# Fitting an antibody Fv to a charged helix on a Salinibacter nucleotidyltransferase

This site on a Salinibacter nucleotidyltransferase posed a problem of mixed chemistry. Acidic and basic side chains crowded one helix, flanked by a proline-containing loop and partly hydrophobic strands. A binder covering such a surface has to make up for the water it strips from charged groups while also fitting the nonpolar patches. All structures and binding effects described here were computed with a model, not measured.

Target: MSSASTKTARPPQEDRLAERIVERLEGRGVRKIILFGSRVWGEPYPDSDLDVLVILDEDGRSENSAEKGALYRQVSKPLRDLQREMPLDLIVHTEGMHRRFRERDSMFARKVLEEGEVIYENGD

Starting Fv: VH: EVTLKESGPALVKPTQTLTLTCTFSGFSLRKRPVTSGWIRQPPGKALEWLANISLLNNKYYNPSLKNRLTISKDTSKNQVVLTMTNMDPVDTATYYCARVRDGNFVVWGQGTMVTVSS VL: DIQMTQSPSSLSASVGDRVTITCLASEDIRNSLAWYQQKPGKAPKLLIYAASTLESGVPSRFSGSGSGTDYTLTISSLQPEDFATYYCQQNYSNPYTFGGGTKVEIK

Residues were numbered sequentially along each chain, and each design was made from, and compared with, the running best.

## VL p.Asn94Arg

With VL p.Asn94Arg, the design ranked far worse than the start. In CDR-L3, Asn94 had rested against target Thr8, but the arginine variant gave no reliable binding pose, so no new contacts could be read. A long cationic side chain may have been a poor match for a loop already carrying target Arg10. The start remained the running best.

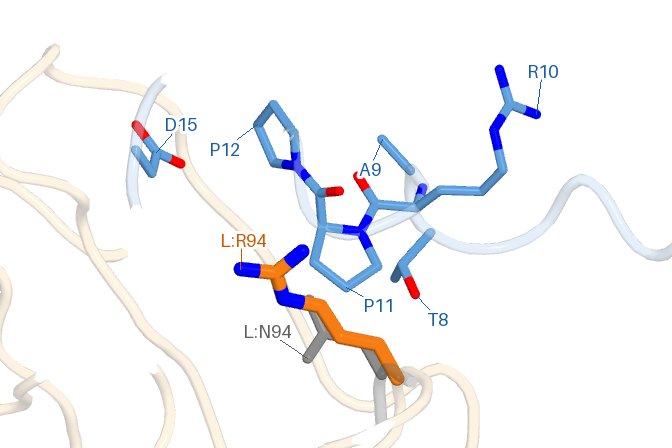
VL p.Asn94Arg near target Thr8 to Pro12 and Asp15, with the old side chain gray, the new one orange and target residues blue. Each close-up shows one of several predicted models, with close polar atoms joined by dashes; the text counts only contacts that most of the models share.

## VL p.Ser32Glu

The CDR-L1 mutation VL p.Ser32Glu was predicted to be beneficial and was carried forward. Serine had made no consistent target contact, whereas glutamate just reached target Arg10. So light a touch suggested that charge attraction mattered more than packing.

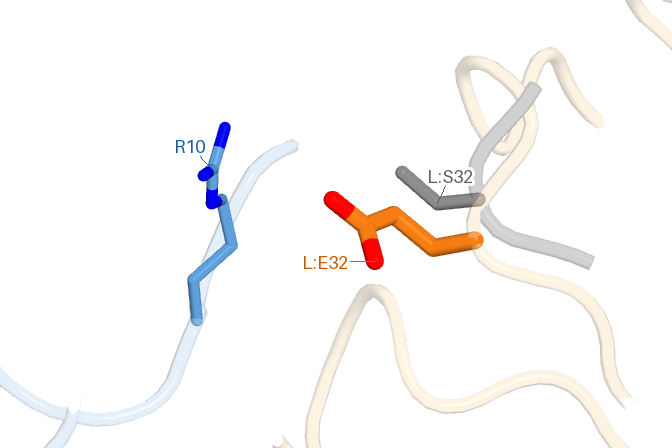
VL p.Ser32Glu beside target Arg10.

## VL p.Asn94Tyr

Predicted affinity increased with VL p.Asn94Tyr, which joined the running best. Both residues formed a backbone-to-backbone hydrogen bond with target Ala9, but tyrosine also lay against target Pro11. Aromatic rings pack well on proline, a plausible source of the gain. Elsewhere, VH Leu56 picked up target Ala18, and VL Tyr92 gained a backbone hydrogen bond to target Arg10.

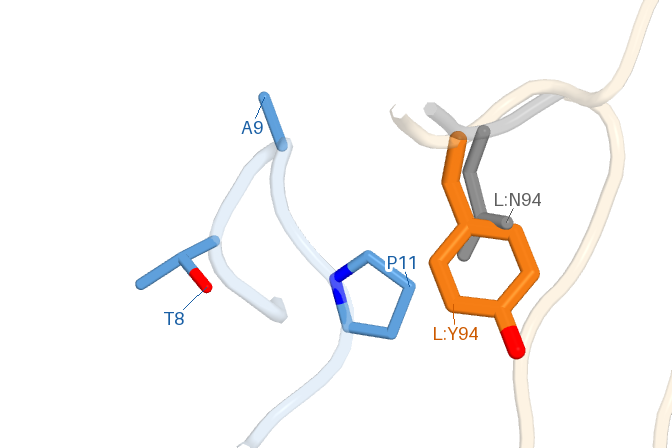
VL p.Asn94Tyr with target Thr8, Ala9 and Pro11.

## VH p.Asp102Leu

The modelled interaction got stronger with VH p.Asp102Leu in CDR-H3, and the mutation was kept. Aspartate had formed a salt bridge with target Arg20 while sitting close to the like-charged target Glu19. Leucine packed against target Arg16, Glu19 and Arg20 and made a backbone hydrogen bond to Glu19, while VL Ser93 lost its packing against target Ala9. The gain may have reflected how the loop settled onto the helix, rather than leucine's side chain as such.

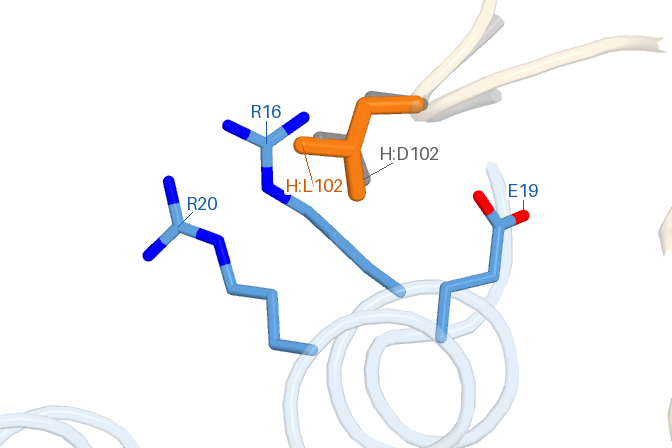
VH p.Asp102Leu among target Arg16, Glu19 and Arg20.

## VH p.Leu56Arg

VH p.Leu56Arg was predicted to be deleterious and was dropped. In CDR-H2, leucine had nestled among target Glu14, Ala18, Leu35 and Glu117. Arginine formed salt bridges with target Asp15 and Glu117 but no longer reached Leu35, and VH Asn57 lost its hydrogen bond to Glu117. The new ion pairs, even with added VL contacts, apparently could not replace a nonpolar fit.

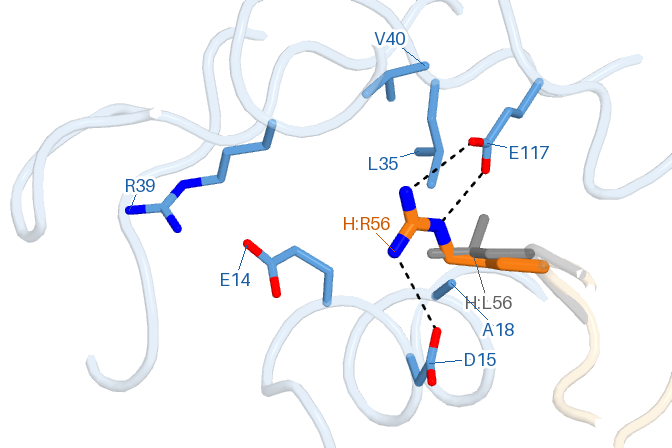
VH p.Leu56Arg with target residues including Glu14, Asp15, Ala18, Leu35 and Glu117.

## VH p.Arg32Lys, p.Tyr60Phe and p.Arg101Phe with VL p.Glu27Ser

The design combining VH p.Arg32Lys, p.Tyr60Phe and p.Arg101Phe with VL p.Glu27Ser ranked better and became the running best. In CDR-H1, Lys32 preserved the salt bridge to target Glu26 but lacked arginine's packing against target Val22 and Tyr120. VH Phe60 stayed on target Pro12 and, having no hydroxyl, gave up the hydrogen bond to target Asp15. The bond between VH Asn57 and target Glu117 also disappeared.

VH Phe101 covered target Glu19 and Glu23, where arginine had packed only against Glu23. VL position 27 had no stable contact before or after. Broader packing on the helix may have helped, but no single mutation could be credited.

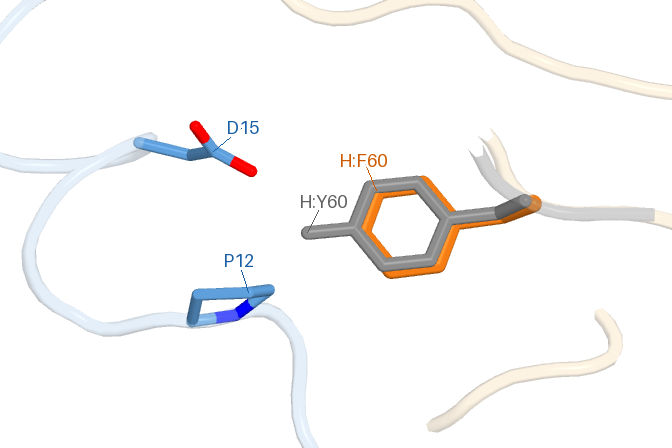
VH p.Tyr60Phe with target Pro12 and Asp15.

## VH p.Ser54Gln

Predicted affinity decreased with VH p.Ser54Gln, so serine stayed. This CDR-H2 serine had both touched and hydrogen-bonded to target Asp15. Glutamine kept the contact but lost the bond, probably because its longer side chain placed the donor badly. New backbone hydrogen bonds, from VH Leu56 to target Asp15 and VL Asn91 to target Arg16, did not make up the difference.

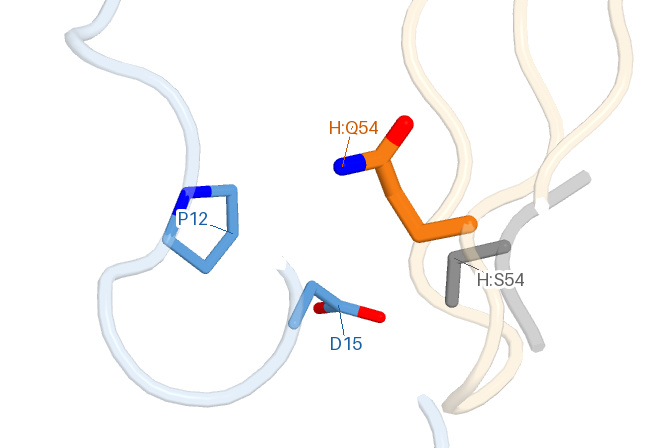
VH p.Ser54Gln near target Pro12 and Asp15.

## VH p.Lys32Arg

The reversion VH p.Lys32Arg was predicted to be neutral, and lysine was retained. Arginine recovered its packing against target Val22 and Tyr120, and both residues paired with target Glu26. A positive charge seemed sufficient here, and lysine alone was unlikely to explain the combined design's gain.

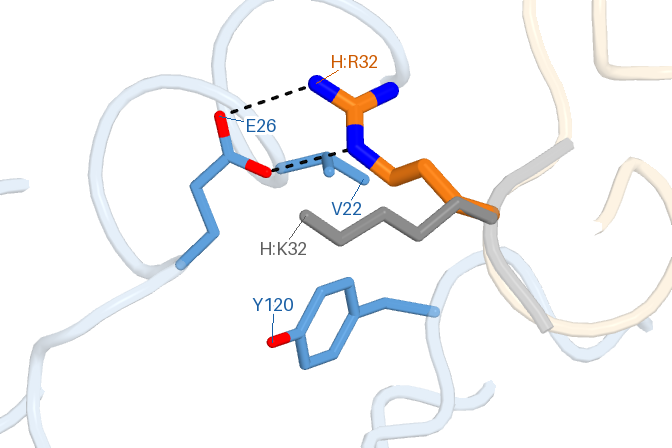
VH p.Lys32Arg with target Val22, Glu26 and Tyr120.

## VH p.Phe101Tyr

VH p.Phe101Tyr left predicted affinity about the same and was not adopted. Either ring lay across target Glu19 and Glu23, presumably against their aliphatic stems, and the hydroxyl added no hydrogen bond to the target.

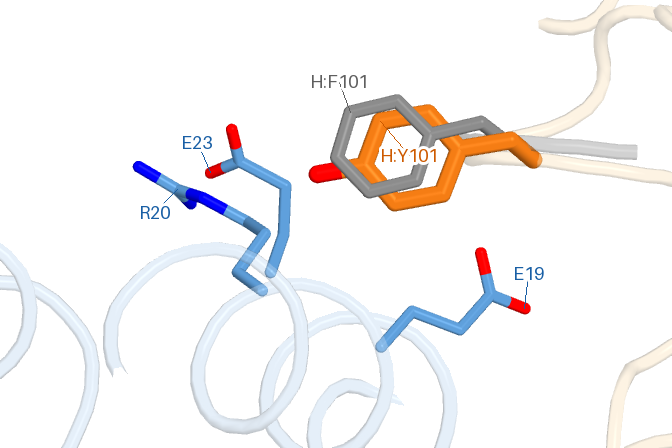
VH p.Phe101Tyr beside target Glu19, Arg20 and Glu23.

## VH p.Val100Lys, p.Phe101Lys and p.Leu102His with VL p.Tyr92Trp

Together, VH p.Val100Lys, p.Phe101Lys and p.Leu102His with VL p.Tyr92Trp made the modelled interaction far weaker, and all were discarded. Beforehand, VH Val100 had grazed target Glu19, VH Phe101 and Leu102 had packed along the helix, and VL Tyr92 had held target Arg10. Afterwards, the Fv could not be placed with confidence. Making a nonpolar stretch of CDR-H3 polar and cationic may have disrupted its fit despite the nearby target acids, although the bulkier tryptophan could also have been responsible.

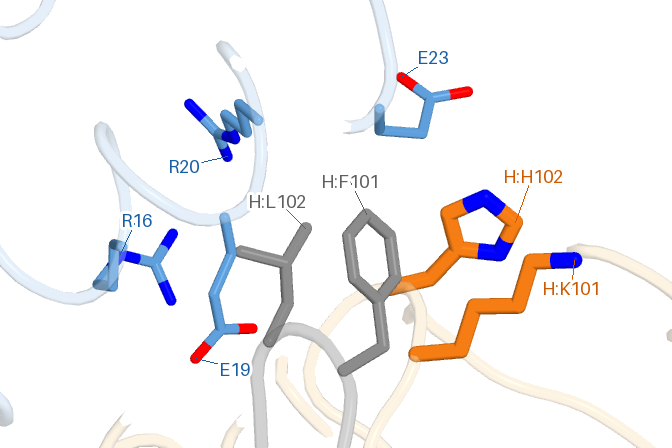
VH p.Leu102His and p.Phe101Lys, laid onto the earlier design's pose, with target Arg16, Glu19, Arg20 and Glu23.

## VH p.Leu102Gly

With VH p.Leu102Gly, the design ranked about level with the running best, which kept leucine. Glycine lost the packing against target Arg16 and Arg20 but preserved the backbone hydrogen bond to target Glu19. Neighbors may have compensated: VH Phe101 reached target Arg20, while VL Tyr96 and the backbone of VL Asn91 hydrogen-bonded to target Arg16.

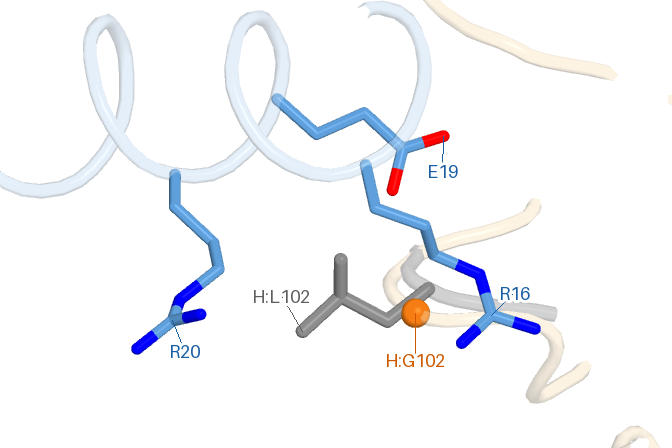
VH p.Leu102Gly with target Arg16, Glu19 and Arg20.

## VL p.Tyr94Asp

The modelled interaction got weaker with VL p.Tyr94Asp, and tyrosine stayed. Aspartate maintained the backbone bond with target Ala9 but lost the contact with target Pro11. New contacts elsewhere, to target Asp15 and Arg16, did not offset the change, supporting the inference that the ring's packing mattered.

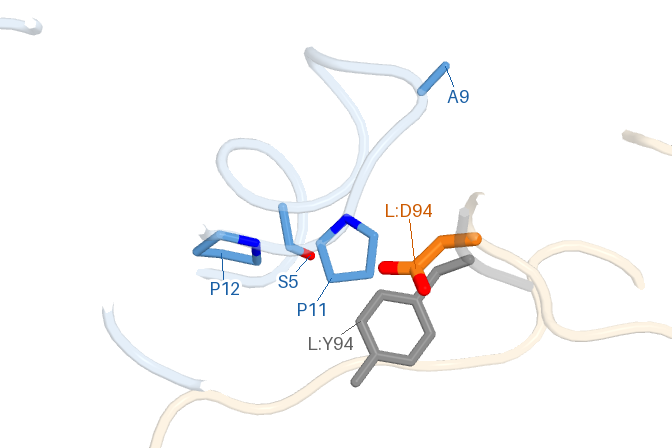
VL p.Tyr94Asp with target Ser5, Ala9, Pro11 and Pro12.

## VH p.Leu102Asp

Restoring aspartate through VH p.Leu102Asp was predicted to be neutral, leaving the running best unchanged. Aspartate gave up packing against target Arg16, regained the salt bridge with target Arg20 and again sat near target Glu19. This time it also made the backbone hydrogen bond to Glu19, as leucine and glycine had, which might explain why leucine's earlier advantage did not recur. Added contacts, including VH Phe101 with target Arg20 and VH Lys59 with target Ser3, may also have contributed.

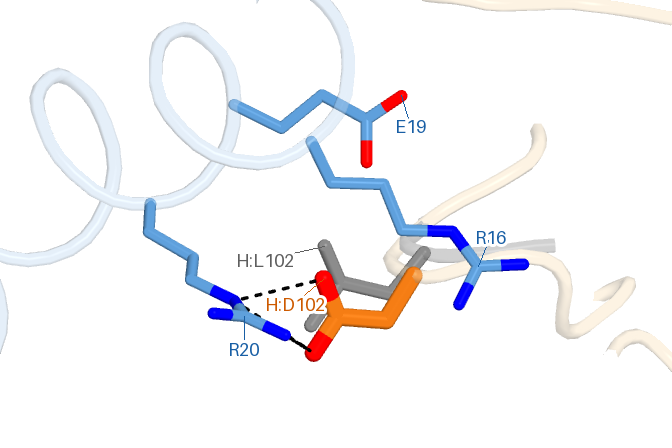
VH p.Leu102Asp among target Arg16, Glu19 and Arg20.

## VL p.Ser93His

Predicted affinity held steady with VL p.Ser93His, which was not carried forward. This CDR-L3 serine had only brushed target Thr8 to Pro11, whereas histidine packed against Ala9 and Arg10. VH Tyr61 also gained contacts with target Ser5 and Thr6. The contacts did not explain why no benefit followed.

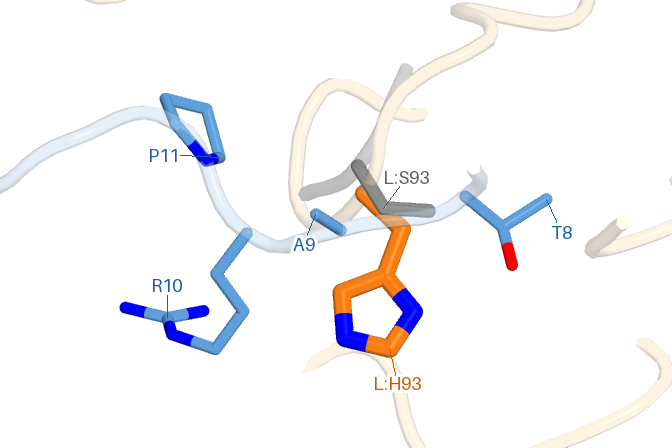
VL p.Ser93His along target Thr8, Ala9, Arg10 and Pro11.

## The final design

The best design overall carried VH p.Arg32Lys, p.Tyr60Phe, p.Arg101Phe and p.Asp102Leu with VL p.Glu27Ser, p.Ser32Glu and p.Asn94Tyr. It ranked far better than the start, and its interface was predicted with confidence.

Final Fv: VH: EVTLKESGPALVKPTQTLTLTCTFSGFSLRKKPVTSGWIRQPPGKALEWLANISLLNNKFYNPSLKNRLTISKDTSKNQVVLTMTNMDPVDTATYYCARVFLGNFVVWGQGTMVTVSS VL: DIQMTQSPSSLSASVGDRVTITCLASSDIRNELAWYQQKPGKAPKLLIYAASTLESGVPSRFSGSGSGTDYTLTISSLQPEDFATYYCQQNYSYPYTFGGGTKVEIK

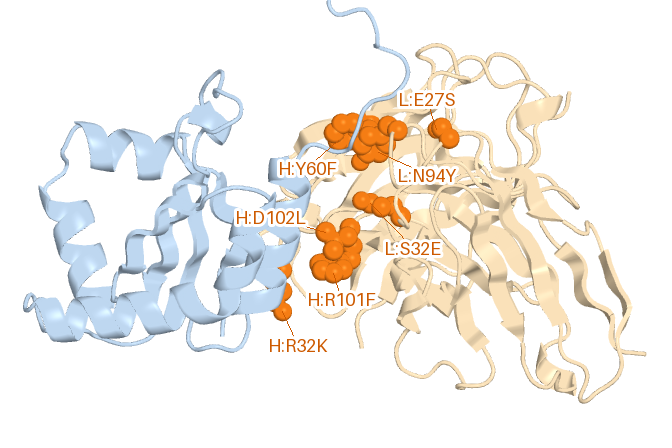
The whole final complex, with the target pale blue, the binder pale orange and side chains that differ from the start as orange spheres.

## What the predictions favored

In CDR-H2, the predictions favored a small hydrogen-bond donor at VH 54, which joined VH Asn58 on target Asp15. They also favored nonpolar leucine at VH 56, which worked with VH Leu55 to cover target Ala18, Leu35 and Ile119. In CDR-H1, either lysine or arginine at VH 32 served target Glu26, beside a backbone bond between VH Lys31 and target Glu121.

Along the helix, phenylalanine and tyrosine suited VH 101 about equally. VH 102 tolerated very different side chains when its backbone bond to target Glu19 was present. Toward the loop, the predictions preferred an aromatic ring at VL 94 against target Pro11 and an acid at VL 32, which bridged target Arg10 and Arg16 in the final model.

They argued against arginine or aspartate at VL 94, arginine at VH 56, the longer glutamine at VH 54, and a lysine-rich CDR-H3 combined with tryptophan at VL 92. Even on this highly charged site, new charge was favored where it reached an opposite charge from a previously unused position, and brought no predicted gain where it replaced existing packing.